# Reshaping a minibinder against a DUF1579 domain-containing protein

Our starting design was a 70-residue minibinder that laid two helices against a DUF1579 domain-containing protein from Planctomycetota. The structures were modeled, so every effect on binding here is a prediction rather than a measurement.

Target sequence: MNAVADLTDLVGEWAGPNRLWLTPDSPVRESQTTASVSMAAEGRFCVVRYTWAEAGKPQEGLLVVGRPAPRDDVDAVWVDSWHMGDKFLLCRSEPPDGAIVSLRGSYAAPPGPDWGWRIVLKREVADAFRMLMYNVTPDGEEALAVEASYTRRT

Starting design: MSRKFSKKEKKILKEIAVELFDELEEEQDAGELQAKLIKIVEEIESVPEAEEDSEDRESLREYVKELYRQ

The predicted pose of the binder on its target:
């Protein structure tokens, strides 16, 4: 189970490559990303504010992560100008399996059942982490869709 | 009704699907459109394989446009 305290080590400014795959077999689309990680609401939440680009058009997103609590609906919220448009992705924490945090939400993809989206923050080495996002089919097949690889800015 | 596409035509159809995605994303939710693109690629793969090409690129493009409209 993740904890917001584990995210405090990520506070600061970050930059690196962003990689996007539209489908598992599509060529990667690369851009540069920056991220600012901070704590909010007296340290109760971790906020990841980031930039990237799609086909040269600037994009941005915001991930707000709370403590996994004994409640049954929301542990994090994600918005992104390209991926989400005007929608929120409401996420719950999952067992992190070696990551700092693993989050799971669902989104409508009519016609047909909802799809899943998983967001993972994973420490690589001192002063490096990745933000990974997976598209999850209704049958549960996961495919990496986003990889942002961050190195701490000095 | 039964459409068949050659291996070459299926490759072209998938390329067209990505091209159309880029055109459509400016007006639609990209996440939702991405799921639709994955479904379209699966649909293209499921079409029976033909021995020879039978369609020009414009016809193939219209086919993919129709898949996006479903």
């Amino acid at each position: 189970m993740n904890a917001v305290a584990d995210l405090t080590d990520l506070v600061g400014e970050w930059a690196g490559p962003n990689r996007l795959w539209l489908t598992p077999d599509s060529p990667v689309r690369e851009s540069q990303t920056t991220a600012s990680v901070s704590m909010a609401a007296e340290g109760r939440f971790c906020v990841v504010r980031y930039t990237w680009a799609e086909a040269g058009k600037p994009q941005e997103g915001l991930l707000v992560v709370g403590r996994p609590a004994p409640r049954d609906d929301v542990d994090a919220v994600w918005v992104d100008s390209w991926h989400m448009g005007d929608k929120f992705l409401l996420c719950r924490s999952e067992p992190p399996d070696g990551a700092i945090v693993s989050l799971r939400g669902s989104y409508a993809a009519p016609p047909g059942p909802d799809w899943g989206w998983r967001i993972v923050l994973k420490r690589e080495v001192a002063d490096a982490f990745r933000m990974l996002m997976y598209n999850v089919t209704p049958d549960g097949e996961e495919a990496l869709a986003v990889e942002a690889s961050y190195t701490r800015r000095t | 009704m039964s459409r068949k596409f050659s291996k070459k035509e299926k490759k072209i159809l998938k390329e067209i699907a990505v091209e159309l995605f880029d055109e459509l994303e400016e007006e639609q939710d990209a996440g939702e459109l991405q799921a639709k693109l994955i479904k379209i690629v699966e649909e293209i793969e499921s079409v029976p394989e033909a021995e020879e090409d039978s369609e020009d690129r414009e016809s193939l493009r219209e086919y993919v446009k129709e898949l996006y409209r479903q």

The binder's first helix rested on target L22 and W82, and its second reached across those residues to T23 and W115. Binder D22 formed a salt bridge with target R29, while binder D29 and E32 both paired with target K87. A script chose the substitutions, making each variant from the running best.

## E32Y and L37Q

We began in the second helix, where E32 paired with target K87 and L37 lay against target L22 and T23. Taken as a whole, the E32Y/L37Q variant was predicted to bind far less tightly than the starting design. It had no reliable placement on the target. Losing a salt bridge and a nonpolar contact together could explain that, but we could not divide the blame.

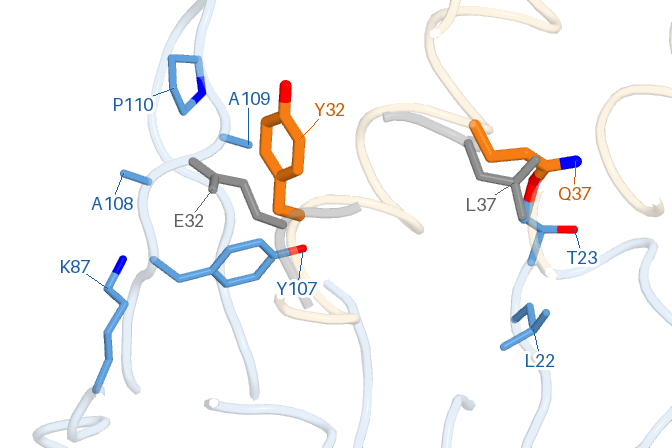
E32Y and L37Q near target L22, T23 and K87, with old side chains gray, new ones orange and target residues blue. Throughout, dashed lines are the polar contacts of just the one model drawn; a bond that most other predictions lack is treated as absent in the text.

## E25Y and Q34Y

Binder E25 leaned on and hydrogen-bonded to target W82, close to the like charge of target E54. Binder Q34 touched target L22 and hydrogen-bonded to the backbone there and at W21. With two tyrosines, the modeled complex seemed more loosely bound. Y25 still met W82, and Y34 met target L22 and W117, but the hydrogen bonds disappeared, as did binder D29's salt bridge. The rings may have been too bulky for the original fit.

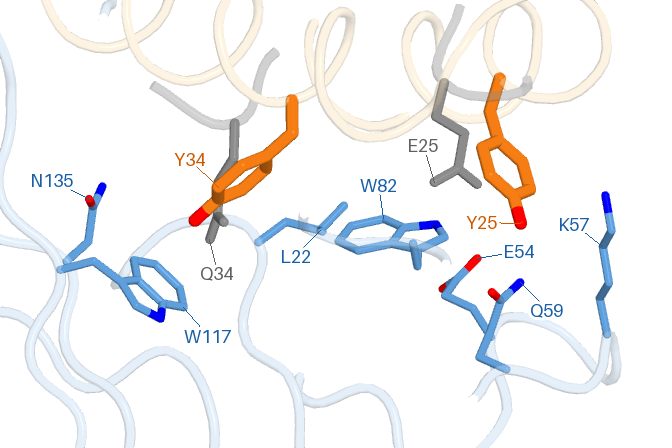
E25Y and Q34Y beside target L22, E54, W82 and W117.

## F21M and E25D

Binder F21 sat against target L22 and W82, and E25 shared that tryptophan. With F21M and E25D, predicted binding came out far weaker than for the running best, and the binder's position was uncertain. Methionine lacks phenylalanine's flat ring, and aspartate keeps the negative charge with less reach; either could have mattered.

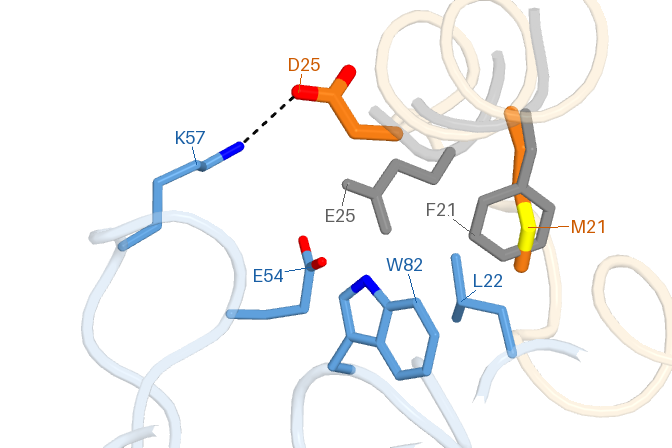
F21M and E25D with target L22, E54 and W82.

## E45N

Binder E45, in the second helix, had no steady partner on the target. Taken alone, the E45N variant was expected to bind about as tightly as the running best. The asparagine only grazed target D25, suggesting a position too peripheral to matter much. We kept the starting design.

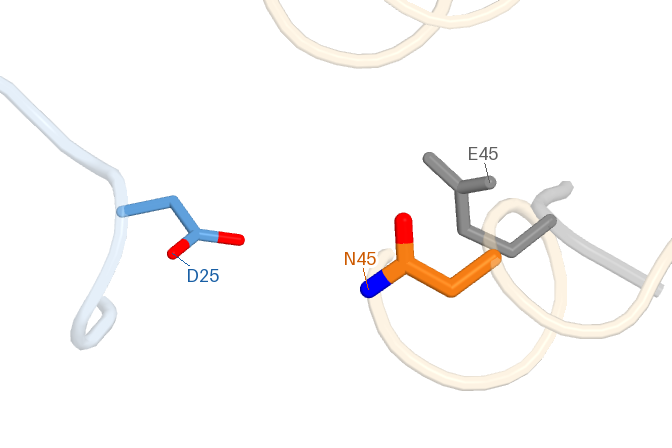
E45N near target D25.

## V18N and D22E

In the first helix, V18 brushed target L22, S26 and R29, while D22 paired with R29 near target E54. With V18N and D22E, the complex seemed more loosely bound in the prediction. No dependable arrangement emerged, so contacts could not tell us whether the added polarity or the longer acid was responsible.

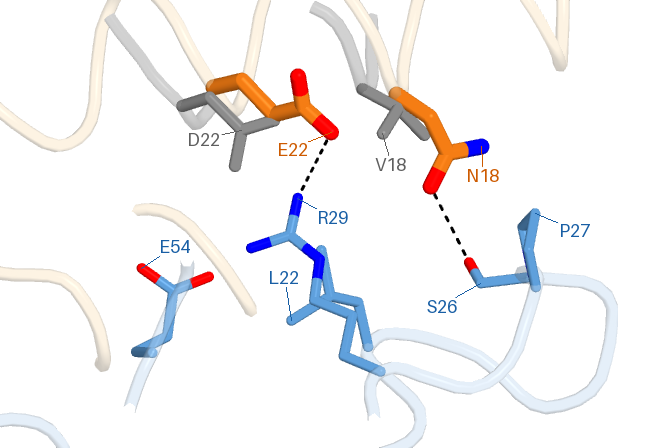
V18N and D22E alongside target L22, S26, R29 and E54.

## Q34M

Next came binder Q34 on its own, with its hydrogen bonds to the backbone of target W21 and L22. With Q34M, computed binding came out stronger than for the running best. Methionine gave up those bonds but touched both target L22 and W82. Its flexible, nonpolar chain probably suited the space between them well enough to repay the loss. This became the running best.

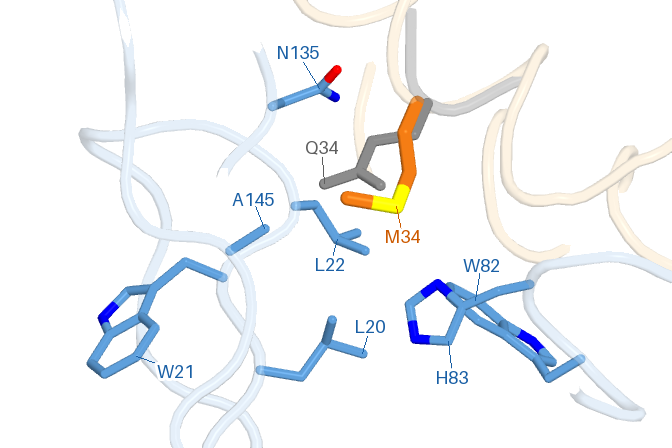
Q34M among target W21, L22 and W82.

## L20I and E25K

Binder L20 made no lasting target contact, while E25 still sat on target W82 near the negative E54. Taken together, L20I and E25K were predicted to bind the target more tightly than the running best. I20 stayed out of the interface, and K25 lay along W82 and hydrogen-bonded to its backbone. Binder E32 traded its salt bridge for contact with target P110. Relieving repulsion from E54 was a plausible reason, though lysine was not tested alone. Both substitutions were carried forward.

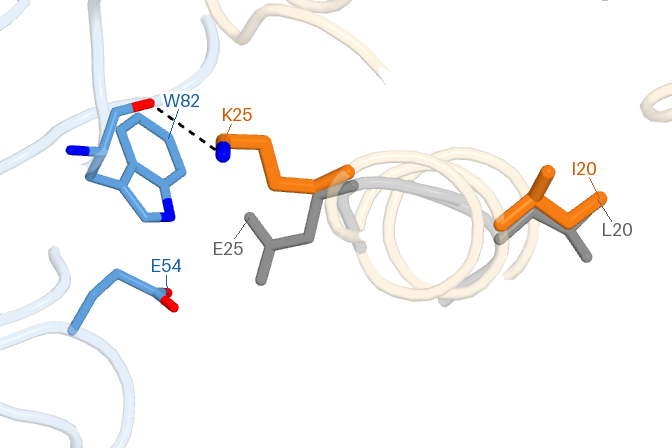
L20I and E25K, with target E54 and W82.

## F21L and L37N

Both old residues touched target L22, with binder F21 also reaching W82 and binder L37 reaching T23. With F21L and L37N, the modeled complex seemed far more loosely bound. L21 kept only L22, and N37 kept only T23. Thinning the nonpolar cover on this patch from two sides was the likely cost.

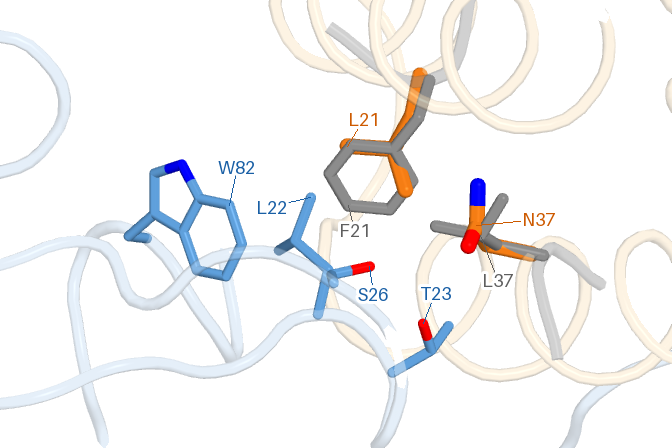
F21L and L37N around target L22, T23 and W82.

## F21L and E32R

Here the substitution of F21, on target L22 and W82, was paired with one of binder E32, now against target P110. With F21L and E32R, predicted binding came out far weaker than for the running best. L21 scarcely reached L22, and R32 brought a positive charge close to target K87. Lost packing and repulsion may both have contributed, and a new salt bridge from binder K25 to target E54 did not compensate.

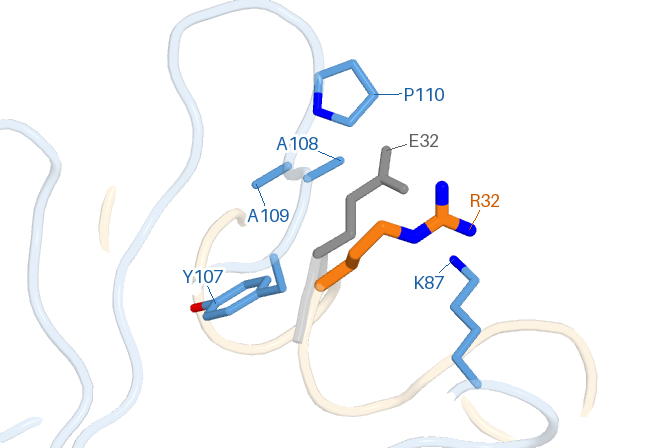
E32R near target K87 and P110.

## G31Y

Binder G31, early in the second helix, lightly touched target H83 and Y107. Taken alone, the G31Y variant was expected to bind less tightly than the running best. The tyrosine reached target M84 and Y107, but binder E32 left target P110, and binder K39 lost a hydrogen bond to the backbone of target P111. The ring probably nudged the helix away from that loop.

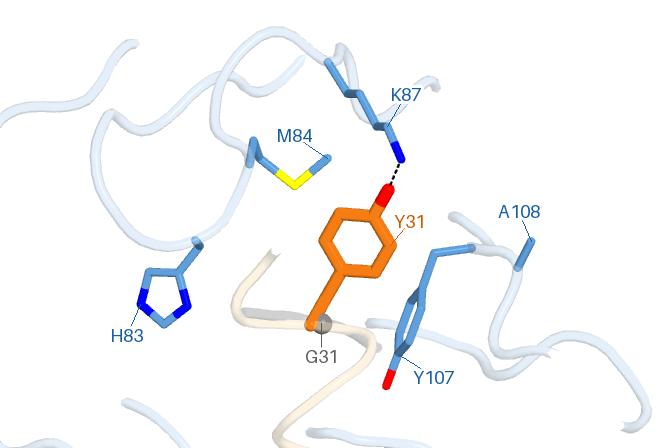
G31Y among target H83, M84 and Y107.

## A30V and E32I

On either side of that glycine, A30 rested on target W82 and H83, and E32 on target P110. With A30V and E32I, the predicted complex seemed more tightly bound. V30 held W82 and I32 held P110, plausibly giving both ring systems better nonpolar partners. Binder K25 also moved from W82 into a salt bridge with target E54, and binder K14 paired with target D25. Neither substitution could claim the gain alone, and the pair entered the running best.

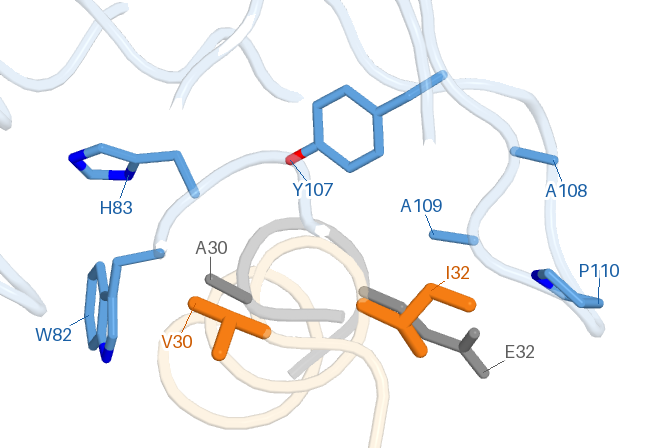
A30V and E32I with target W82, H83 and P110.

## I38L

Farther along the second helix, I38 contacted target T23, W115 and N135. With I38L, computed binding came out about equal to the running best. Leucine kept the same partners, suggesting that this site accepted either branching pattern. We retained isoleucine.

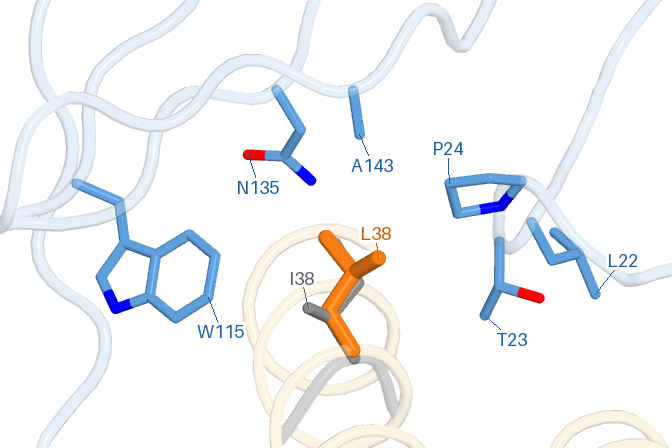
I38L beside target T23, W115 and N135.

## F21M and A35Y

Binder F21 still bridged target L22 and W82, and the small A35 lay against target W115. As a pair, F21M and A35Y were predicted to bind far less tightly than the running best. The binder could not be placed with confidence. Tyrosine may have crowded W115, although the missing phenylalanine ring was also a suspect.

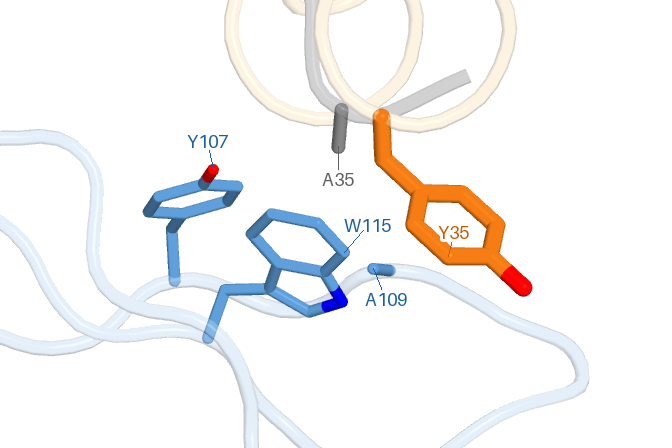
A35Y near target Y107, A109 and W115.

## V30F

Binder V30 sat against target W82 at the start of the second helix. With V30F, the modeled complex seemed far more loosely bound. Phenylalanine touched target W82, H83 and W117, yet binder M34 lost W82 and binder K25 lost its salt bridge with target E54. The large ring apparently made its contacts at its neighbors' expense.

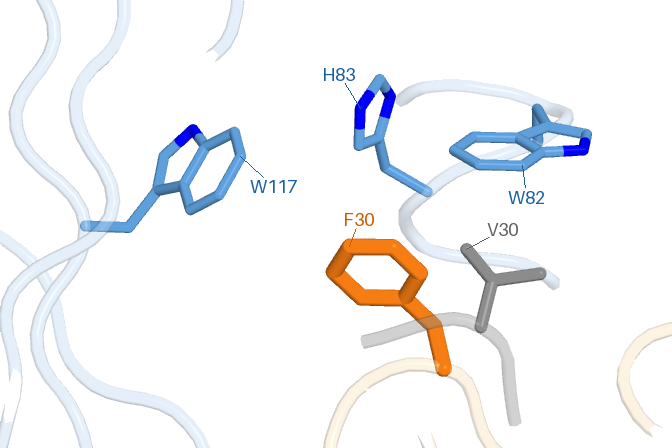
V30F against target W82, H83 and W117.

## K25Y and E26M

Binder K25 paired with target E54, though close to the positive R29, and E26, in the binder's loop, paired with target K57. With K25Y and E26M, predicted binding came out weaker than for the running best. Y25 hydrogen-bonded to E54 and touched W82, while M26 merely skimmed K57. Those neutral contacts probably could not replace the salt bridges.

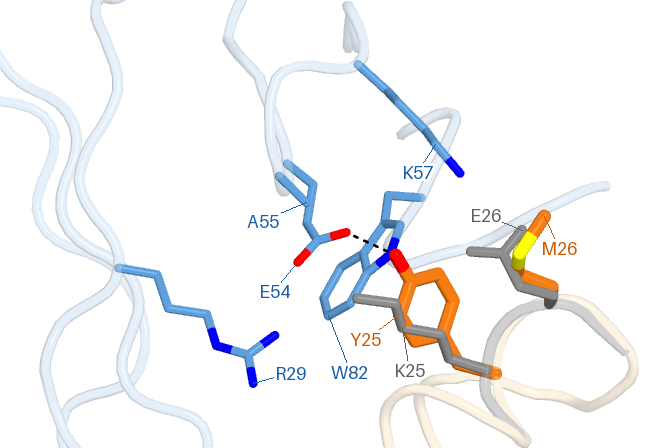
K25Y and E26M with target R29, E54, K57 and W82.

## M34N and I38L

Binder M34 lay between target L22 and W82, and I38 against target T23, W115 and N135. Taken together, M34N and I38L were expected to bind about as tightly as the running best. L38 again kept its partners, while N34 hydrogen-bonded to the backbone of L22, and binder K39 regained its bond to target P111. In this setting, hydrogen bonding could apparently stand in for methionine's packing. The running best stayed unchanged.

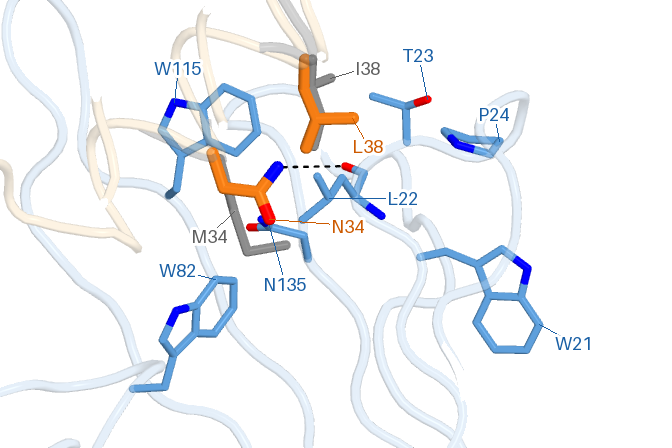
M34N and I38L among target L22, T23, W82 and W115.

## L37F

Binder L37 covered target L22 and T23 from the second helix. With L37F, the computed complex seemed more loosely bound. Phenylalanine kept both partners, but binder K14 lost its salt bridge with target D25. The extra bulk may have shifted the fit, though the contacts gave only a partial explanation.

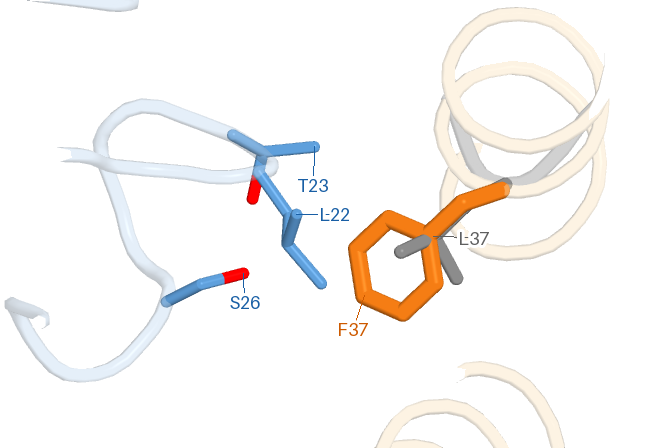
L37F next to target L22, T23 and S26.

## What this target wants from a binder

The best design overall carried L20I, E25K, A30V, E32I and Q34M. It was predicted to bind far better than the start, with a confidently modeled interface.

Final design: MSRKFSKKEKKILKEIAVEIFDELKEEQDVGILMAKLIKIVEEIESVPEAEEDSEDRESLREYVKELYRQ

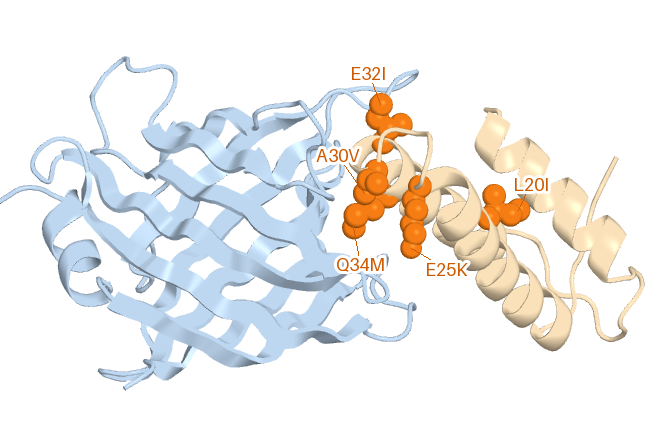
The whole final complex, with the target pale blue, the binder pale orange and side chains that differ from the start as orange spheres.

The predictions favored a closely fitted nonpolar center over target L22, T23, W82 and W115. Keep phenylalanine at binder position 21: every variant replacing it fared far worse, although each carried a second substitution. Leucine suited position 37, and either isoleucine or leucine served at 38. Position 34 did well with methionine, but also accepted an asparagine that bonded to the target backbone.

At the start of the binder's second helix, the models favored modest sizes: valine at 30 against target W82, glycine at 31, isoleucine at 32 against target P110, and alanine at 35 against target W115. Around the rim, they favored complementary charges, with binder K14, D22, K25, E26 and D29 facing target D25, R29, E54, K57 and K87, respectively.

The predictions argued against aromatic bulk at binder positions 30, 31 and 37. Less directly, they discouraged polar residues at 37 and a positive charge at 32, near target K87. Reaching more target residues was no advantage when it disturbed the contacts already in place.